Student: The target is an ArnR1-like winged helix-turn-helix domain-containing protein from Nitrososphaerota.

Target sequence: MIDDVSKAILRKLFYDNRIGKKHISLENLKTGFPSHLKGDVDKKLKKLVKENLILQHPTSYGPQYALNPQRVQEVIDILNDNK

Starting antibody Fv: VH: QITLKESGPTLVKPTQTLTLTCSFSGFSLSSSDVPVGWIRQPPGKALEWLALIFGLGPKVHTTSLKTRLTISKDTSKNQVVLTMTNMDPVDTATYYCARIVRGGDDDDYGFDIWGQGTTVTVSS VL: ELVLTQPPSVSAAPGQKVTISCSGSSSNVGLDGVSWYQQLPGTAPKLLIYDANKRASGIPDRFSGSKSGTSATLGITGLQTGDEADYYCGTLSFLSPDYVFGGGTELTVL

The two are predicted to dock like this:
């Protein structure tokens, strides 16, 4: 089950084309989220990485994130509003 | 140079289905994840976003019109297509297609290239 | 549901400065990704500002953007008669997956 904050994270990564090797920092990922939800972003991001929908890439400036290219179709199915 | 052009009927009767096509020049939909959207503007009124399709397939529709709208892409024709069912005189508007600008490290959410628009009148 | 509120009209003399505000309807709105559009009479909208404060390609630096809290501002200095247009703010909500335009502001240069 994917909650609204988790969907918003996946949506932002997809909208910004952060797939595979095109990473985003945690700070930039949180941009555009309301301040009261930024803590939830941390929690949900950890869960999405654990579920392998998001890849975490270590860098000298901290971890960066991208959608798992092997799971992009599953992300597309989650994000479609199924009209 | 990248250009977008809307095409479709200029006059539609109430209850009919409107199909609009956005054709791309200078850019390939098959090789891109560039989001494309549709926006309308009734005469003398504000811009209203309708739908967005991402290059890899996700679709988003404005909540108020979600059941009436279908957005799709036809990569063989380099086109994005909007279908709107059960047209009504209040749907009379200029319809634009536009693409979302992409940034490097930052989030970009603006429509940077617009078509010229096509005016659709819904009347008996 | 996100609503972006703009003043219906603003005016100023040539050479002056004007600001146009864009306010979100709820505290769950992040305006970090606000864009601004100019629509000259009879034409398609043109992107001026994206990501709240970045100028689109070819846009002169007398157009500027800023944000604070749930509000964003477009600033125009050195007003010219050619700046007379409608101006729209817009943003994408990741939580309610809608793109939303403000109601528009008619700028008159007197």
């Amino acid at each position: 089950m994917i909650d609204d904050v988790s969907k918003a994270i996946l949506r932002k990564l997809f909208y910004d084309n952060r797939i595979g090797k095109k990473h985003i920092s945690l700070e930039n990922l949180k941009t555009g989220f309301p301040s009261h939800l930024k803590g939830d972003v941390d929690k949900k991001l950890k869960k999405l990485v654990k579920e392998n929908l998001i890849l975490q890439h270590p860098t000298s400036y901290g971890p960066q994130y991208a959608l798992n290219p092997q799971r992009v179709q599953e992300v597309i199915d989650i994000l479609n509003d199924n009209k | 140079q990248i250009t977008l052009k809307e095409s479709g009927p200029t006059l539609v009767k109430p209850t009919q289905t409107l199909t609009l096509t956005c054709s791309f020049s200078g850019f390939s939909l098959s090789s891109s994840d560039v989001p494309v959207g549709w926006i309308r503007q009734p005469p003398g009124k504000a811009l209203e976003w309708l739908a967005l399709i991402f290059g890899l397939g996700p679709k988003v529709h404005t909540t108020s019109l979600k059941t009436r709208l279908t957005i799709s892409k036809d990569t063989s024709k380099n086109q994005v297509v909007l279908t709107m069912t059960n047209m009504d005189p209040v749907d009379t508007a200029t319809y634009y297609c536009a693409r979302i600008v992409r940034g490097g490290d930052d989030d970009d959410y603006g429509f940077d290239i617009w078509g010229q628009g096509t005016t659709v009148t819904v009347s008996s | 549901e996100l609503v972006l509120t703009q003043p219906p009209s603003v005016s100023a003399a040539p050479g002056q400065k004007v600001t146009i505000s864009c306010s979100g309807s709820s505290s769950n709105v992040g305006l970090d990704g606000v864009s601004w559009y100019q629509q000259l009479p009879g034409t398609a909208p043109k992107l001026l500002i994206y990501d709240a404060n970045k100028r689109a390609s070819g846009i002169p630096d007398r157009f500027s953007g800023s944000k604070s809290g749930t509000s964003a501002t477009l600033g125009i200095t050195g007003l010219q008669t050619g700046d007379e247009a409608d101006y729209y703010c817009g943003t994408l909500s990741f939580l309610s997956p809608d793109y939303v335009f403000g109601g528009g502001t008619e700028l008159t240069v007197l």

Tutor: All structures and outcomes here are a model's predictions, plausible but not verified by measurement.

Student: Numbering each chain sequentially, with H: and L: for the antibody's heavy and light chains and no prefix for the target, the first variant is H:G57→T, L:F94→N and L:L95→V. H:G57 grazes I76 and N80, and L:L95 rests on P34. L:F94 lies against A8, R11, K12 and Y15, its backbone hydrogen-bonded to R11. What happens?

Tutor: Predicted binding is reduced, so the starting design remains our template. The variant has no reliable pose, leaving its contacts unknown. Trading a well-surrounded aromatic ring for a small polar amide may be costly, but any of the changes could be responsible.

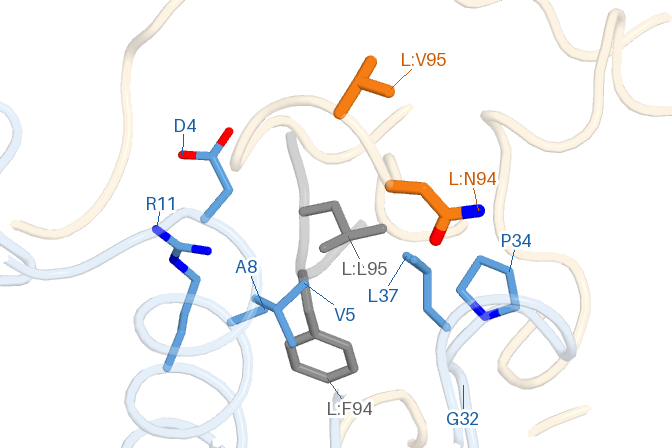
L:F94→N and L:L95→V are overlaid on the template's pose near R11, P34 and L37, with old side chains gray, new ones orange and target residues blue. These views use one predicted model apiece and draw its polar contacts as dashes; the text goes by what most predictions agree on, which may be fewer bonds.

Student: What about H:G57→V, L:L95→F and L:P97→D? The glycine skims I76 and N80, the leucine meets P34, and the proline leans on R11.

Tutor: This reduces predicted binding, and the template stays. The placement is again too uncertain to explain why. Both variants put a beta-branched residue at H:57, which might strain the loop.

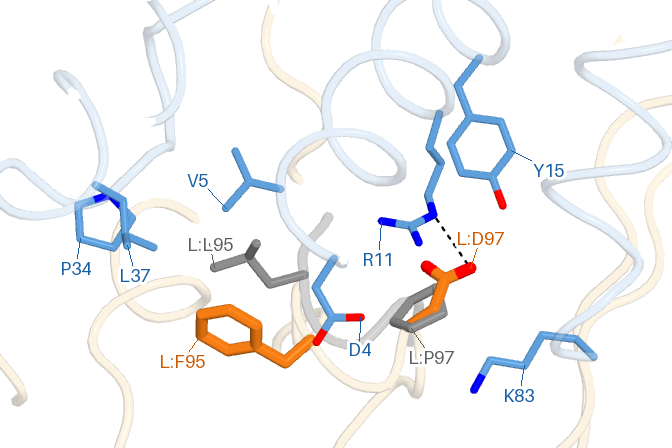
L:L95→F and L:P97→D appear with V5, R11, Y15, P34 and L37.

Student: Next come H:Y109→D, L:G30→S and L:S96→A. H:Y109 sits against Y15, L:G30 just reaches G32, and L:S96 has no lasting target contact.

Tutor: Predicted binding is improved, and this becomes the template. L:S30 settles against G32 and F33, while H:D109 and L:A96 make no steady contact. Elsewhere, L:N28 hydrogen-bonds to H36, and H:K66 exchanges contact with D81 for a hydrogen bond to the K83 backbone. A closer fit to the G32 loop may outweigh the lost tyrosine contact.

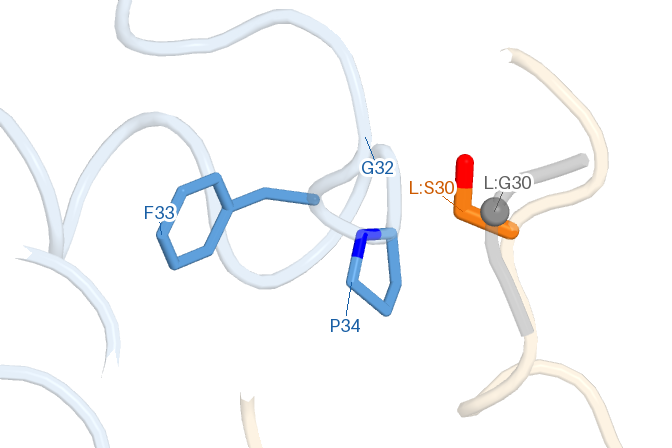
L:G30→S is shown beside G32, F33 and P34.

Student: How do H:P58→L and L:F94→L fare? The proline contacts F14, I76 and L79. The phenylalanine still spans A8, R11, K12 and Y15, with its backbone bond to R11.

Tutor: They improve predicted binding, and both carry forward. H:L58 covers the same hydrophobic patch, while L:L94 lies against K12, G32 and F33. L:S30 loses its packing against G32 and F33, as does L:D32 against T31. Leucine may suit the shape of either site better, though the two effects cannot be separated.

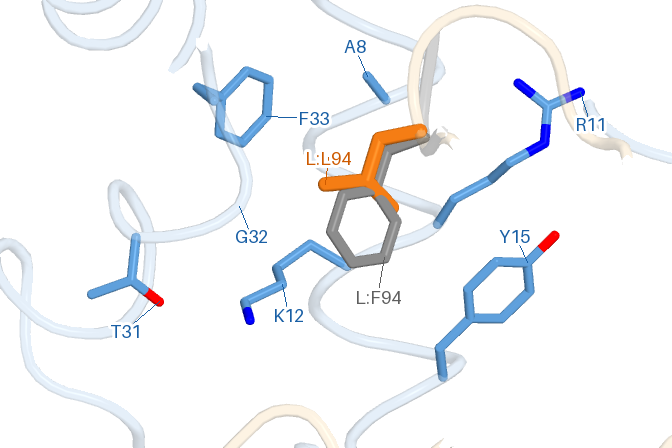
L:F94→L is drawn among A8, R11, K12, Y15, G32 and F33.

Student: And H:G57→D with L:P97→G? H:G57 brushes I76 and N80, and L:P97 has no steady contact in this template.

Tutor: The pair joins the template, with improved predicted binding. H:D57 only skims N80, and L:G97 only skims R11. However, H:L58 gains contact with N80, and H:H61 hydrogen-bonds to D81 through backbone and side chain. The benefit may be indirect, since removing or adding glycine alters the shapes a loop can take.

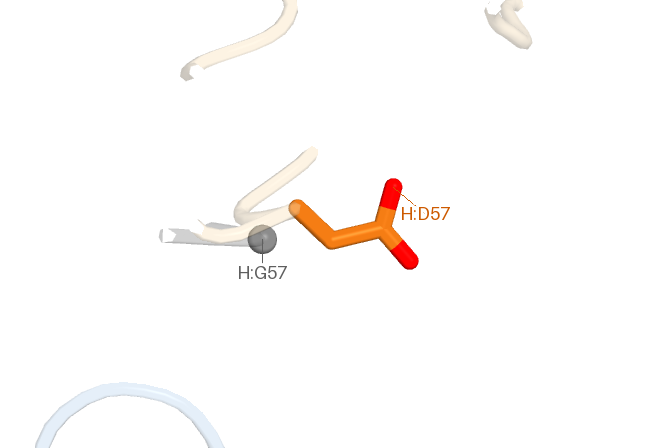
H:G57→D is shown with no target residue near enough to draw.

Student: Consider H:D107→L, L:G33→L and L:L92→I. H:D107 forms a salt bridge with K12 and a hydrogen bond to T31, close to the like-charged D16. L:G33 has no stable contact, and L:L92 rests on Y15.

Tutor: Predicted binding improves, and all three are kept. H:L107 lies against D16 and T31, L:L33 reaches G32, and L:I92 stays on Y15. Relief from charge repulsion, together with the added packing, plausibly repays the lost salt bridge and hydrogen bond.

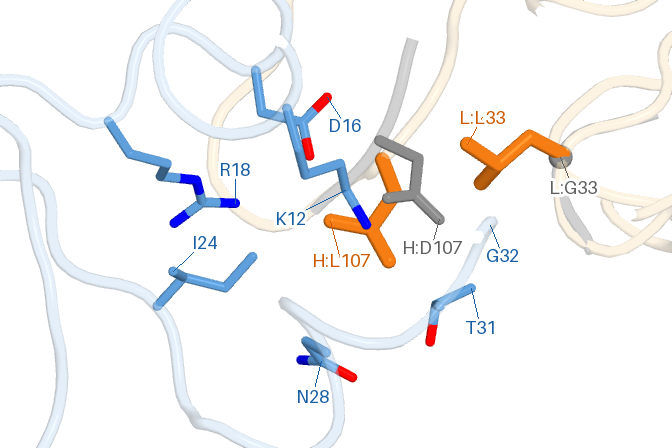
H:D107→L and L:G33→L appear with K12, D16, T31 and G32.

Student: What follows from L:V29→I and L:L95→I? The valine lightly touches P34, and the leucine now contacts D4, V5, P34 and L37.

Tutor: Improved predicted binding makes this the new template. L:I29 still only grazes P34, while L:I95 keeps V5, P34 and L37 but leaves D4. Isoleucine's branching may fit that nonpolar patch better, but the contacts do not clearly explain the gain.

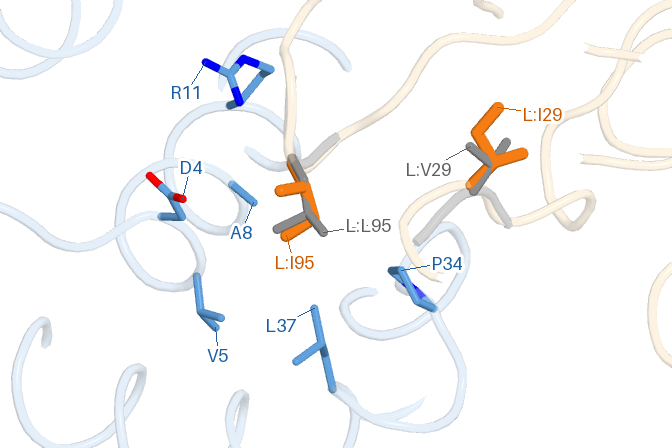
L:L95→I and L:V29→I are shown with D4, V5, P34 and L37.

Student: Suppose L:D32→L is paired with the reversal L:I95→L. L:D32 lies against T31 and G32, hydrogen-bonds to the G32 backbone and forms a salt bridge with K38. L:I95 covers V5, P34 and L37.

Tutor: Predicted binding is greatly reduced, so neither is kept. L:L32 has no steady contact, and L:L95 holds only P34 and L37. Packing also disappears between H:K66 and D81, H:R102 and N17, and L:S30 and G32. Since earlier templates tolerate leucine at L:95, losing the aspartate's polar bonds is probably the larger cost.

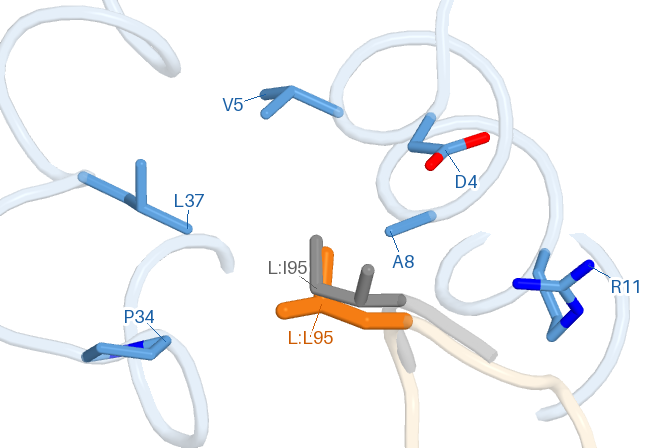
L:I95→L is drawn near V5, P34 and L37.

Student: What about H:F54→W, L:S27→P and L:L94→P? H:F54 sits against F14 and Y15, and L:S27 brushes P34 and H36. L:L94 contacts K12, G32 and F33, with a backbone hydrogen bond to R11.

Tutor: The template stays, because predicted binding is sharply reduced. H:W54 retains F14 and Y15, and L:P27 grazes P34. L:P94 keeps the R11 bond but loses its packing. New contacts with R11, I76 and N80 appear elsewhere, while hydrogen bonds from H:H61 to D81 and H:R102 to F14 vanish. The rigid prolines or the larger ring may shift the loops.

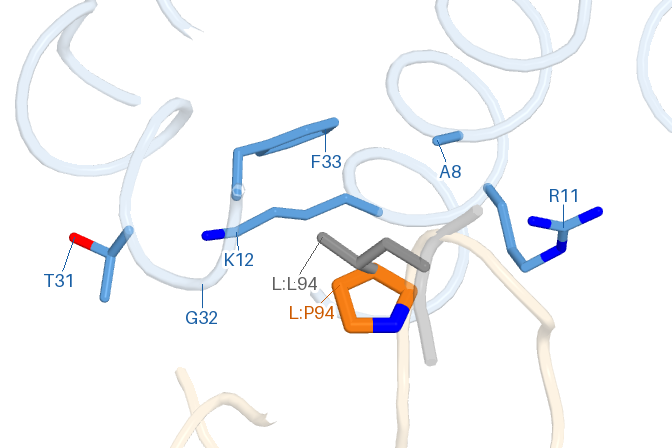
L:L94→P appears among R11, K12, G32 and F33.

Student: Now take L:N28→S and L:D32→R. The asparagine skims P34 and H36, while the aspartate engages T31, G32 and K38.

Tutor: There is a large reduction in predicted binding, and the variant is dropped. L:S28 grazes G32 and P34, and L:R32 contacts only T31. L:I95 gains a backbone bond to R11, but L:L33 leaves G32, and H:R102 loses its F14 bond and N17 packing. A positive charge replacing the partner of positive K38 is a likely cause.

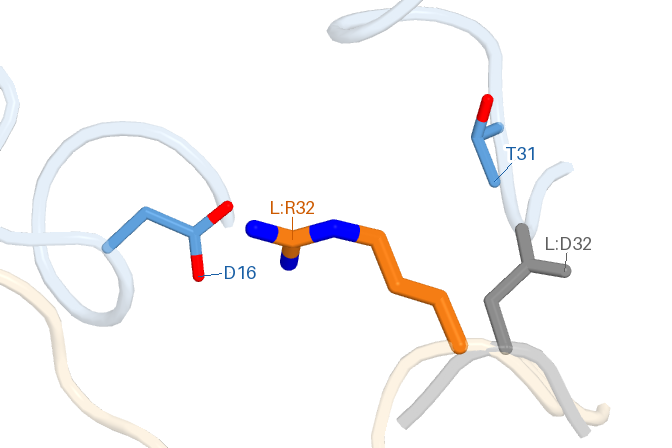
L:D32→R is shown with D16 and T31, the template overlaid on the variant's pose.

Student: How about H:L58→D and H:D105→N? H:L58 lies against F14, L79 and N80, whereas H:D105 hardly reaches R18.

Tutor: Predicted binding is strongly reduced, leaving the template as it is. No dependable pose emerges, so the new contacts are unknown. I suspect H:D58, because burying a charge against a largely hydrophobic patch means stripping away its water with little in return.

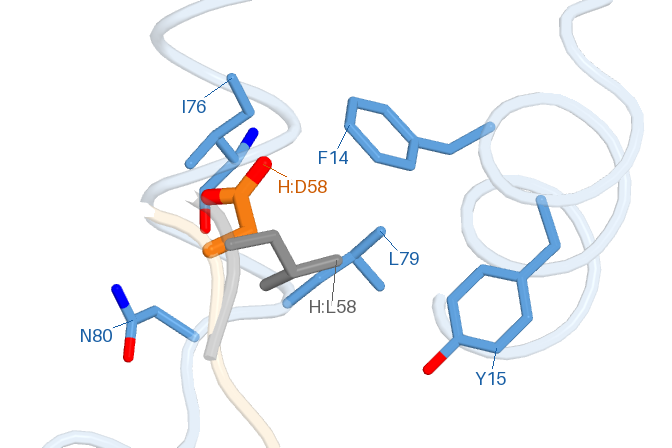
H:L58→D is overlaid on the template's pose beside F14, I76, L79 and N80.

Student: Another variant combines H:F54→L, L:D32→I and L:G97→S. H:F54 meets F14 and Y15, L:D32 holds T31, G32 and K38, and L:G97 brushes R11 and Y15.

Tutor: It greatly reduces predicted binding and is set aside. H:L54 keeps only Y15. L:I32 still rests on T31 and G32, without the hydrogen bond or salt bridge. L:S97 settles on R11 and L:L94 on Y15, but H:L56 leaves F14, H:L58 leaves N80, and H:H61 loses its backbone bond to D81. Poorer coverage of F14 and the missing polar bonds may both matter.

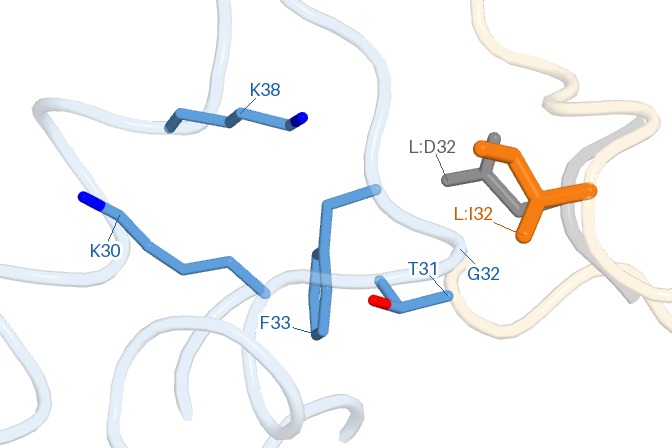
L:D32→I is drawn with T31, G32 and K38.

Student: And H:L52→I, H:D57→A and L:D32→S? H:L52 just touches Y15, H:D57 skims I76 and N80, and L:D32 has those same partners.

Tutor: Predicted binding is reduced, so the template holds. H:I52 has no steady contact, and L:S32 merely grazes T31 and G32. H:A57 and H:K59 gain backbone hydrogen bonds to N80 and D81 respectively, but H:L56 leaves F14 and H:R102 loses its bonds to F14 and Y15. Serine is polar but cannot form the K38 salt bridge, which may explain part of the loss.

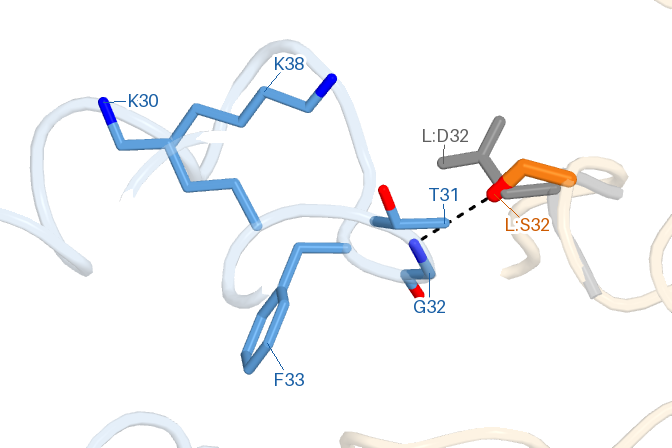
L:D32→S appears beside T31, G32 and K38.

Student: What do H:D105→K and L:A96→E do? The old residues make only glancing contact, with R18 and R11 respectively.

Tutor: They leave predicted binding essentially unchanged and are not adopted. H:K105 hydrogen-bonds to R18 through its backbone, and L:E96 only brushes R11. Both side chains probably remain largely in water, where their charges matter little.

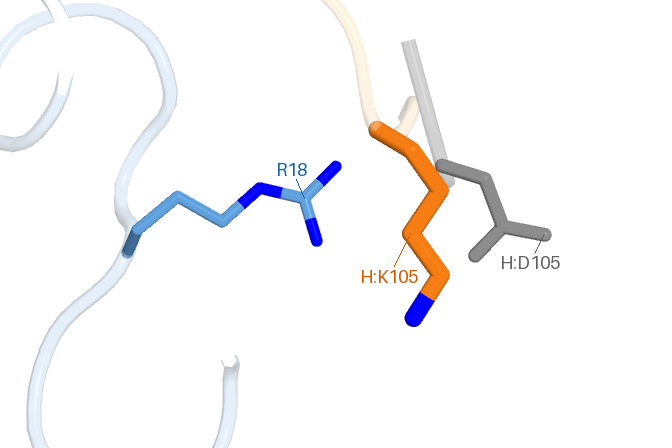
H:D105→K is shown with R18.

Student: How do H:L52→E, L:I29→Y and L:L33→I fare? H:L52 grazes Y15, L:I29 grazes P34, and L:L33 rests on G32.

Tutor: With predicted binding reduced, none is kept. H:E52 makes no lasting contact, while L:Y29 and L:I33 touch what their predecessors touch. H:K59 gains a backbone bond to D81, H:R102 shifts its packing from N17 to Y15, and H:L56 leaves F14. These contacts single out no cause.

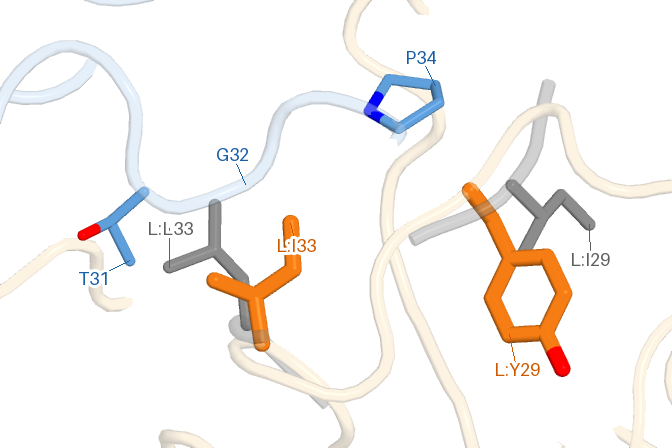
L:L33→I and L:I29→Y are drawn near T31, G32 and P34.

Student: Which design is best overall?

Tutor: The current template, whose predicted binding is greatly improved over the start, with a confidently modelled interface. It carries H:G57→D, H:P58→L, H:D107→L, H:Y109→D, L:V29→I, L:G30→S, L:G33→L, L:L92→I, L:F94→L, L:L95→I, L:S96→A and L:P97→G.

Its sequence is: VH: QITLKESGPTLVKPTQTLTLTCSFSGFSLSSSDVPVGWIRQPPGKALEWLALIFGLDLKVHTTSLKTRLTISKDTSKNQVVLTMTNMDPVDTATYYCARIVRGGDDLDDGFDIWGQGTTVTVSS VL: ELVLTQPPSVSAAPGQKVTISCSGSSSNISLDLVSWYQQLPGTAPKLLIYDANKRASGIPDRFSGSKSGTSATLGITGLQTGDEADYYCGTISLIAGDYVFGGGTELTVL

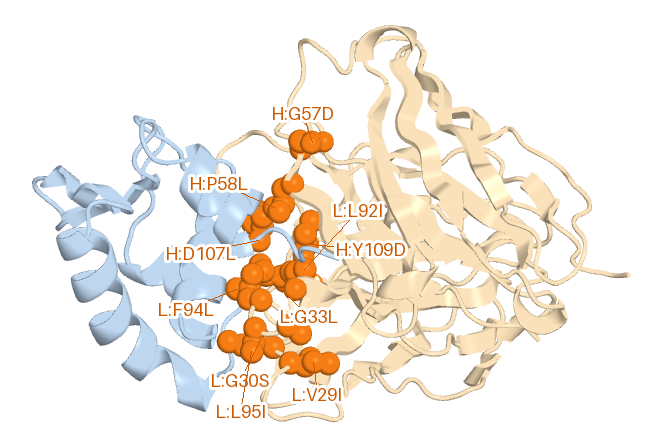
The whole complex shows the target in pale blue and the binder in pale orange, with side chains that differ from the start as orange spheres.

Student: So what does this target want from a binder?

Tutor: Every variant combines changes, so preferences at single positions are inferences. The predictions favor hydrophobic cover for F14, Y15 and L79, supplied by H:F54, H:L56, H:L58 and L:I92. They also favor aliphatic side chains around the G32 loop: L:L94 against K12, G32 and F33, L:I95 against V5, P34 and L37, and L:L33 on G32, alongside the small L:S30.

Among polar contacts, the strongest case is for aspartate at L:32, which bonds to the G32 backbone and pairs with K38. Every variant replacing it has reduced predicted binding. H:R102 bonds to N17 and the F14 and Y15 backbones, while H:H61, H:K66, H:L69 and H:T70 hold the target's tail at D81 and K83, though no variant changes these positions.

The predictions argue against a charge at H:58, asparagine or proline at L:94, and, more tentatively, resizing H:F54 or keeping an acid at H:107 beside D16. Altering charge at the peripheral H:105 and L:96 appears to offer little.